Biochemist: This site on Weissella acylphosphatase mixes exposed aromatic rings, positive charges and a glycine-rich loop. How can a 94-residue minibinder cover the greasy parts while satisfying the polar ones?

The target is: MIAKKVIVRGRVQGVGFRYFTKQLADKLGVTGVVWNASDGSVRIEAQADETVMTDFVNGVKVSPSPYGRVDSVESEIIPVDESRRVFKAI

The starting binder is: MSLKEIQRESLIKMVREFLERNGLSGALSDKKIEELVKAGMVVQKTAVAEAEENGWTEEQLIKKLSENAQKLFKEAGASDISTDKIYEYLKEIL

Predicted starting complex, target first:
């Protein structure tokens, strides 16, 4: 089990990025949260085992949304929050 | 399952949720919904490319996506769905 904070930049707001990220996360079994930040980025906190996390981040890099364009992805390891049981778009 | 397939299934779910929210759960068969989503992936990708090329605002893009979706619903046999209701849903979701 690993947790990551992910910052996604590009055409990522207004194109359903949060919705499609939740669909991807639910399909892969990722818990966490995704939200729009005021700087135009999409922020994600995700938790999964390492193999699932790799698949999730790769999907984010290509864009979960068919309408989005991902220009950059930054990630860092964060502490696991054991209370997280679902993936939420907020 | 590939990312493209996940995207397609996600769009099918989105269409079903929209129809259910508006009391239209039986308006389209599963096959019609799948056909609508397949056609929509092509049409909406073209709209996004046009938005990027022409510097559209988010509102302008969502309006175009909604107009395209209304035409697709009409072609699939669900002609009573207003563009305004589609716009409100997409603005909330997208």
């Amino acid at each position: 089990m690993i947790a990551k904070k992910v910052i996604v930049r590009g055409r990522v707001q207004g194109v359903g990025f949060r919705y499609f990220t939740k669909q991807l996360a639910d399909k892969l079994g990722v818990t966490g949260v995704v939200w729009n930040a005021s700087d135009g980025s999409v922020r994600i906190e995700a938790q999964a085992d390492e193999t699932v996390m790799t698949d999730f981040v790769n999907g984010v890099k290509v864009s979960p949304s068919p309408y989005g364009r991902v220009d950059s992805v930054e990630s860092e390891i964060i502490p696991v929050d054991e209370s997280r049981r679902v993936f939420k778009a907020i | 399952m590939s990312l493209k397939e996940i995207q397609r299934e996600s769009l099918i779910k989105m269409v079903r949720e929209f129809l259910e929210r508006n009391g239209l759960s039986g308006a389209l068969s599963d096959k019609k919904i799948e056909e609508l989503v397949k056609a929509g992936m092509v049409v909406q990708k073209t709209a996004v490319a046009e938005a990027e090329e022409n510097g559209w605002t988010e509102e302008q893009l969502i309006k175009k996506l909604s107009e395209n979706a209304q035409k697709l619903f009409k072609e699939a046999g669900a002609s009573d769905i207003s563009t305004d209701k589609i716009y409100e849903y997409l603005k909330e979701i997208l």

Structural biologist: Every structure and outcome here is a model's prediction, with no assay behind it. The binder's first helix lies against target Y19, F20 and Q23, its second reaches Y67 and R69, and its tail meets the loop around G14. All mutations are in the binder, and each variant is made from, and compared with, the best design so far.

Biochemist: Take S10I+I93L. Binder S10 sits against target F20 and Q23, its backbone hydrogen-bonding to Y19, which binder I93 also touches.

Structural biologist: The modelled interaction gets weaker. I10 touches the same three residues without the hydrogen bond, and L93 still meets Y19. A branched side chain may crowd the first helix against the target.

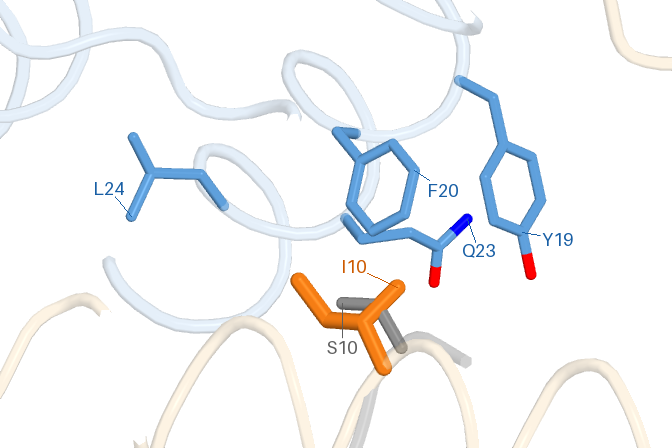
S10I beside target Y19, F20, Q23 and L24, with the old side chain gray, the new one orange and the target blue. Only one of the repeated predictions is pictured each time, with dashes for its possible hydrogen bonds; the text goes by what most predictions agree on, which may be fewer bonds.

Biochemist: What about M14Y+E52D? Binder M14 lies on target Y19 and F20, while E52 forms a salt bridge with target R69.

Structural biologist: It scores below the start. D52 pairs with both target R11 and R69, but Y14 loses F20. A rigid ring probably follows that surface less well than flexible methionine.

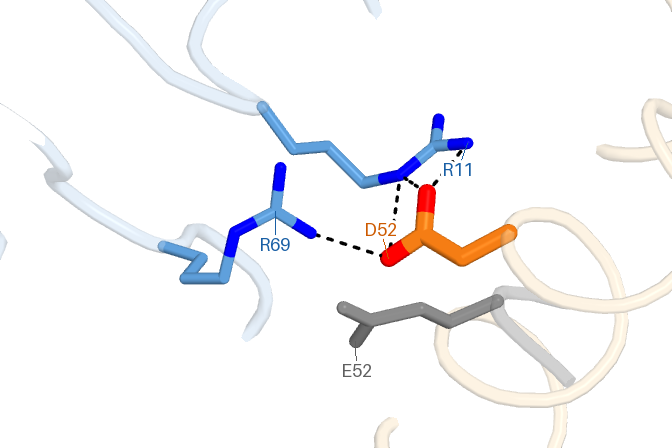
E52D with target R11 and R69.

Biochemist: And F18L+L94S? Binder F18 has no steady target contact; the terminal L94 touches target V15 and G16 and makes backbone hydrogen bonds with G14 and G16.

Structural biologist: This is predicted to strengthen binding greatly, and both mutations are kept. S94 rests on target G14, and its backbone bonds to N36; binder E92's backbone gains a bond to target R18. A small polar end plausibly suits this loop, though L18, still out of contact, could help indirectly.

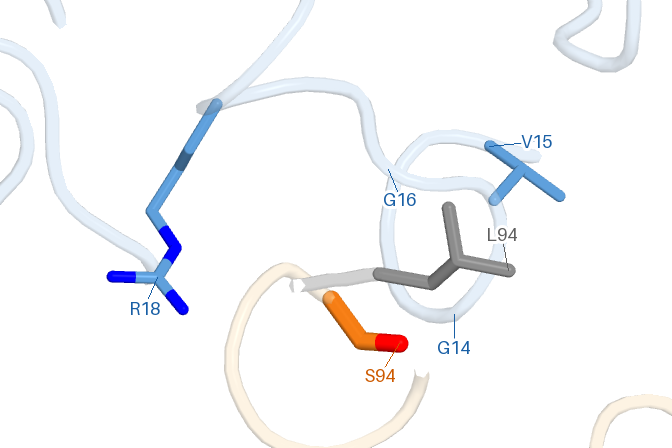
L94S with target G14, V15, G16 and R18.

Biochemist: Next is I6Y+E52D+E92H. Binder I6 lies against target L24 and K27, E52 now pairs with both R11 and R69, and E92 has that bond to R18.

Structural biologist: It is far inferior by the score. Y6 bonds to the backbone of target F20 and L24, but binder Q7 and S10 each lose a hydrogen bond, suggesting that the ring displaces the helix. D52 keeps both salt bridges, while H92 only grazes R18.

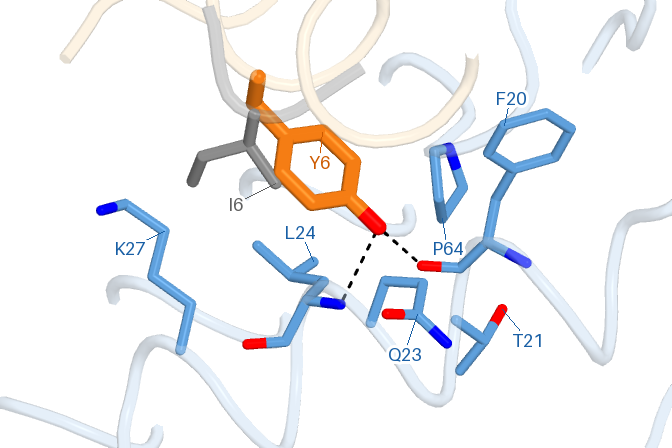
I6Y among target F20, T21, Q23, L24, K27 and P64.

Biochemist: How does S10E+E58S fare? Binder S10 faces target Y19, F20 and Q23, and E58 touches G14.

Structural biologist: The modelled interaction gets much weaker. E10 bonds to target Y19 and S58 to the Q13 backbone, but binder I6 loses target L24, and binder K13 gives up Q23 and approaches the like-charged K27. Glutamate may be too large and too charged to sit beside F20.

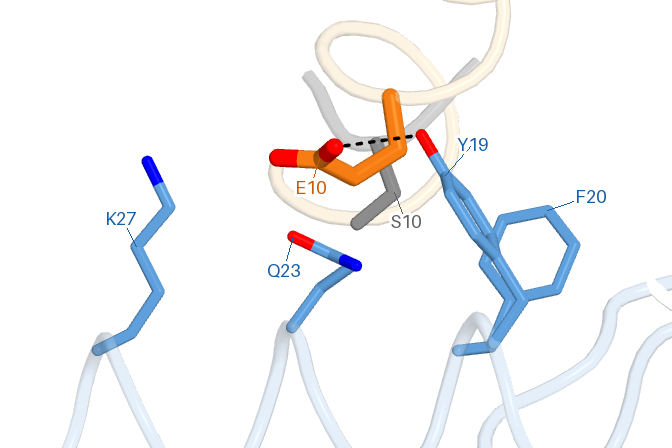
S10E with target Y19, F20, Q23 and K27.

Biochemist: Consider S10V+Q44M, replacing that same serine and a second-helix glutamine that rests on target Y67.

Structural biologist: It scores far below the best design so far. M44 keeps Y67, although binder K45 loses it. V10 stays against target Y19, F20 and Q23 without the hydrogen bond, so even valine may be too bulky here.

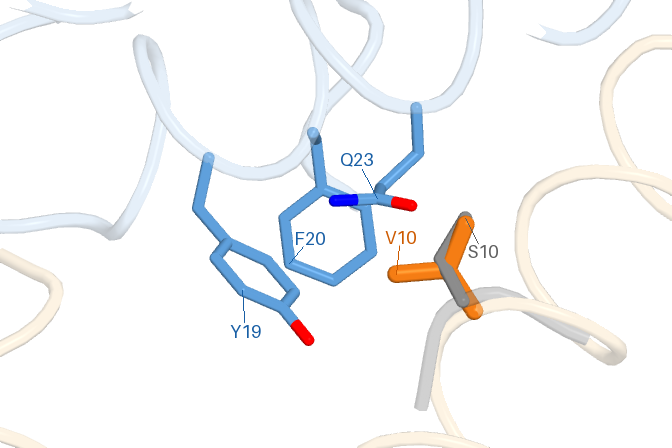
S10V with target Y19, F20 and Q23.

Biochemist: What of Q7D+S10E+E50K? Binder Q7 bonds to the backbone of target S63 and P64 and touches P66. S10 faces F20, and E50 has no lasting contact.

Structural biologist: Binding is predicted to weaken sharply. The model cannot place this binder with confidence, so its contacts are unknown. Aspartate lacks glutamine's reach and hydrogen-bond donor, which could compound crowding at position 10.

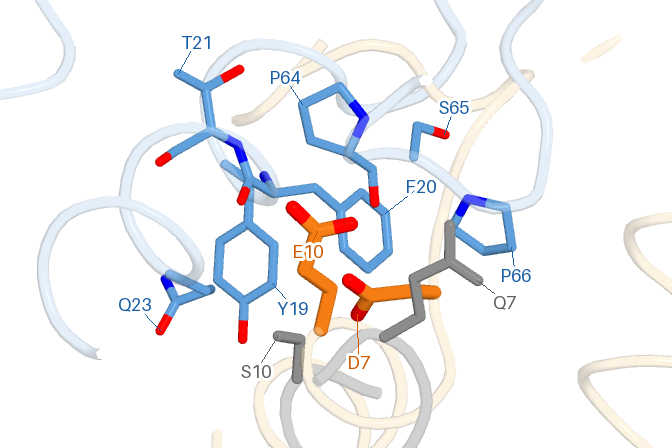
Q7D and S10E laid onto the earlier design's pose, near target Y19, F20, Q23 and P64 to P66.

Biochemist: Then I6D+Q7H+E52D? The old residues meet target L24 and K27, the S63 to P66 loop, and the two arginines, respectively.

Structural biologist: The result is far inferior by the score. H7 preserves the bonds to the loop, and D52 the salt bridges. D6 pairs with target K27, but binder E9 loses that partner, and position 6 no longer covers L24. Trading hydrophobic contact for a replacement salt bridge is probably costly.

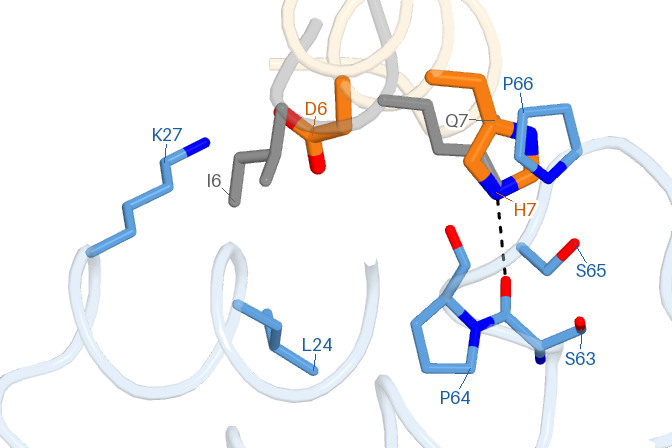
Q7H and I6D with target L24, K27 and S63 to P66.

Biochemist: Now E58S+I62M+I93L. Binder E58 touches target G14, I62 just brushes it, and I93 lies on Y19.

Structural biologist: The modelled interaction gets stronger, and all three carry forward. S58 bonds to target R11 and the Q13 backbone, while binder W56's backbone also engages R11. M62 grazes the loop and L93 keeps Y19. Serine may let the loop come closer, though no mutation is isolated. E58S and I93L each appeared earlier in a lower-scoring variant, but alongside a change at S10.

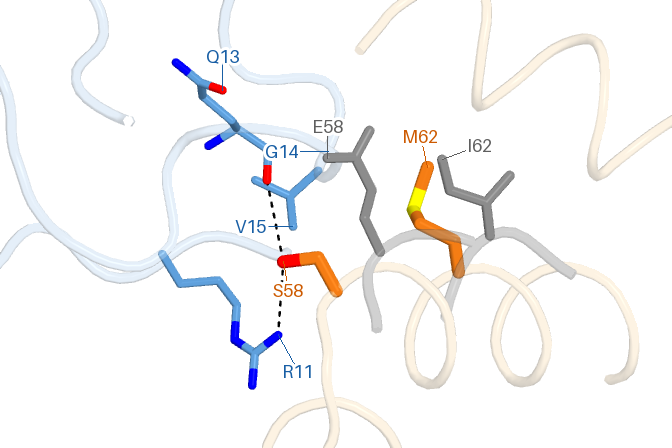
E58S and I62M with target R11, Q13, G14 and V15.

Biochemist: What happens with S10L+M14W+L93V? All three original residues contact target Y19, and S10 and M14 also meet F20.

Structural biologist: It scores well below the new best, by a large margin. V93 retains Y19, but L10 loses it and W14 loses F20. Two larger side chains on successive turns probably keep the helix from seating properly.

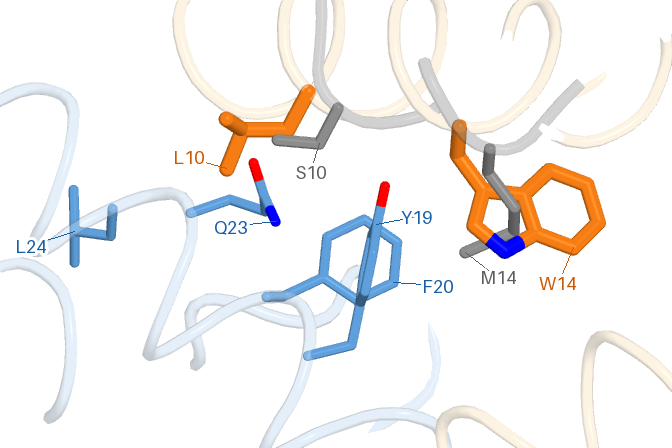
S10L and M14W with target Y19, F20, Q23 and L24.

Biochemist: And S10I+M14F, at those same two positions over target Y19 and F20?

Structural biologist: That is predicted to weaken binding greatly. I10 lacks the hydrogen bond to Y19, and F14 misses F20. Added hydrophobic bulk seems no substitute for fit.

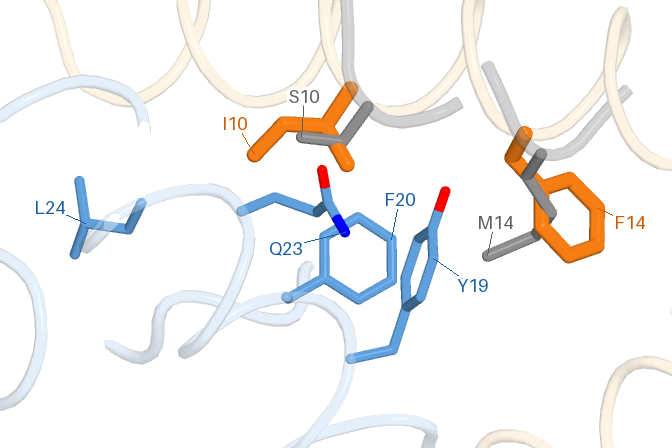
S10I and M14F with target Y19, F20, Q23 and L24.

Biochemist: How about L3W+E9M+L65Y? Binder L3 touches target V62, E9 pairs with K27, and L65 rests on Y67.

Structural biologist: The modelled interaction becomes much weaker. W3 spreads over target L24, D55, N58, G59 and V62, and Y65 keeps Y67. M9 touches K27 but cannot balance its charge, and binder S10 loses its hydrogen bond. The lost salt bridge or tryptophan's bulk could be responsible.

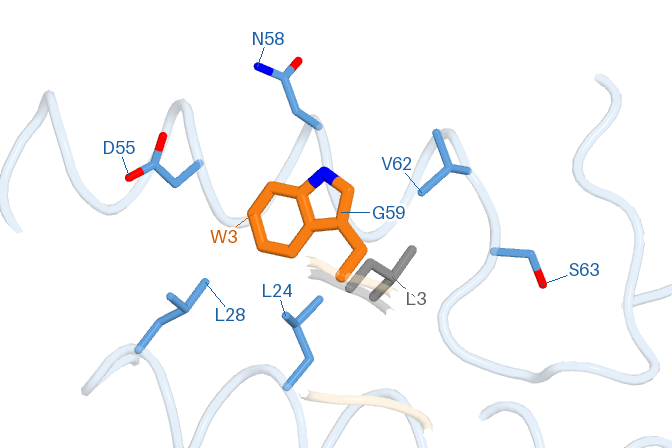
L3W among target L24, L28, D55, N58, G59, V62 and S63.

Biochemist: Take S2T+G40E+K91Q, where none of the original residues steadily touches the target.

Structural biologist: The score is about level, so the best design so far stays. T2 remains out of contact, while E40 skims target Y67 and Q91 skims G14. Binder S10 loses its hydrogen bond here too, suggesting that serine's size matters more than that bond.

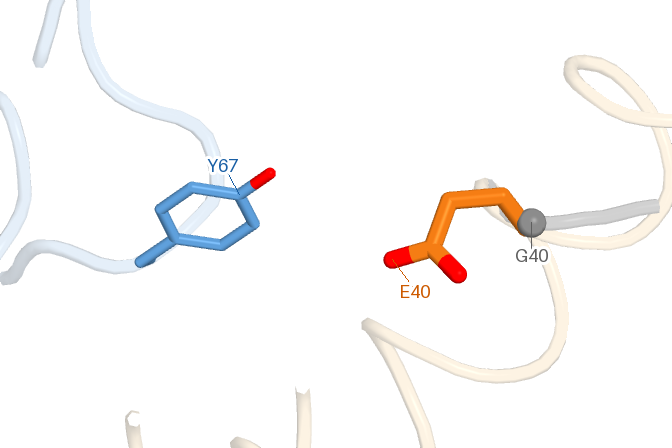
G40E beside target Y67.

Biochemist: What about M14F+L90I? Binder M14 spans target Y19 and F20; L90 has no regular contact.

Structural biologist: It is inferior by the score. F14 touches Y19 and bonds to it through its backbone, but loses F20, like every aromatic tried here. That is the likeliest cause, although I90, still off the interface, might affect the fold.

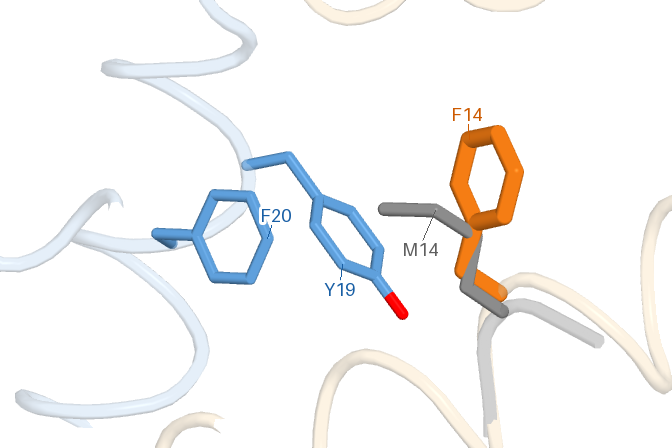
M14F with target Y19 and F20.

Biochemist: And L3M+G40E+L65V? Binder L3 meets target V62, G40 has no steady partner, and L65 meets Y67.

Structural biologist: Predicted binding hardly changes, and these are not kept. M3 adds target L24 and G59, E40 hydrogen-bonds to Y67, and V65 still touches that ring. The contacts don't explain why these additions bring no gain.

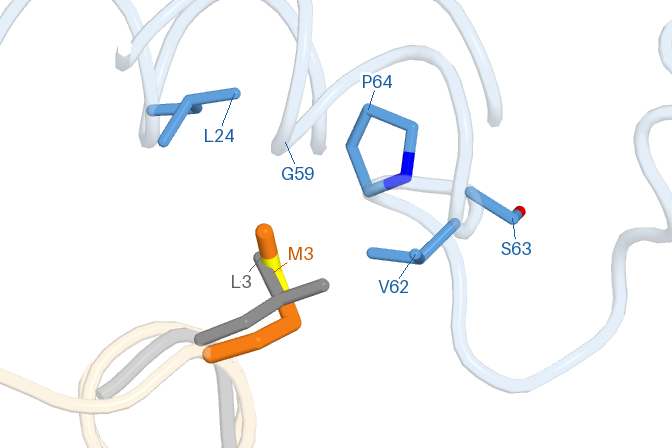
L3M with target L24, G59, V62, S63 and P64.

Biochemist: Then M62I+K85A+L93P? Binder M62 grazes target G14 and V15, K85 has no steady contact, and L93 lies on Y19.

Structural biologist: It scores about the same and is not adopted. I62 grazes the same residues, A85 stays clear, and P93 touches target G16 and Y19. Proline is presumably tolerable so near the chain's end, where there is little helix left to break.

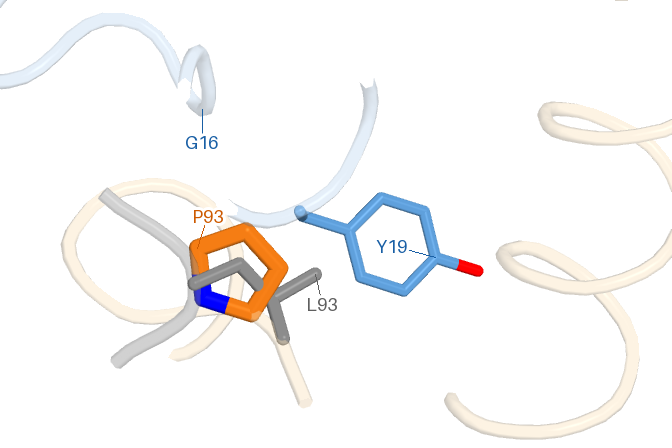
L93P with target G16 and Y19.

Biochemist: Which design is best overall?

Structural biologist: The one carrying F18L+E58S+I62M+I93L+L94S. It scores far above the start, and its interface is predicted with confidence.

Its sequence is: MSLKEIQRESLIKMVRELLERNGLSGALSDKKIEELVKAGMVVQKTAVAEAEENGWTSEQLMKKLSENAQKLFKEAGASDISTDKIYEYLKELS

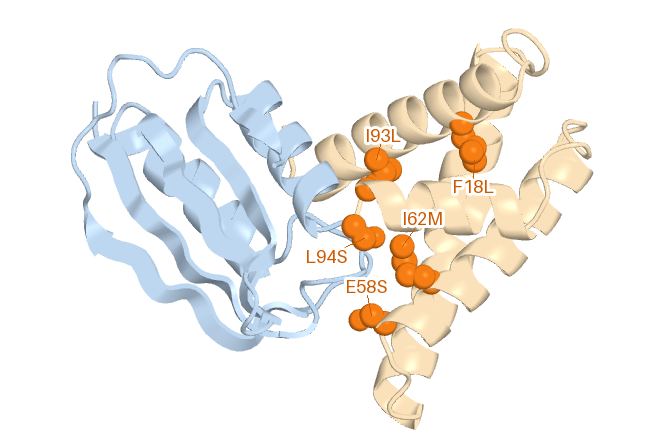
The final complex, with the target pale blue, the binder pale orange and side chains that differ from the start as orange spheres.

Biochemist: So what does this target want from a binder?

Structural biologist: The predictions favor a closely fitting first helix: small S10 and flexible M14 over target Y19 and F20, aliphatic I6 on L24, Q7 bonding to the backbone of S63 and P64, and acidic E9 beside K27. Elsewhere they favor binder E52 between target R11 and R69, nonpolar contact with Y67, and small polar residues at binder 58 and 94 against the glycine-rich loop. Binder positions 40, 62 and 93 look more permissive.

They argue against anything larger at binder position 10, aromatics at 14, and tyrosine or aspartate at 6. Since mutations always came in groups, these preferences are inferred, with the most consistent support at 10 and 14, where added bulk always accompanied weaker predicted binding.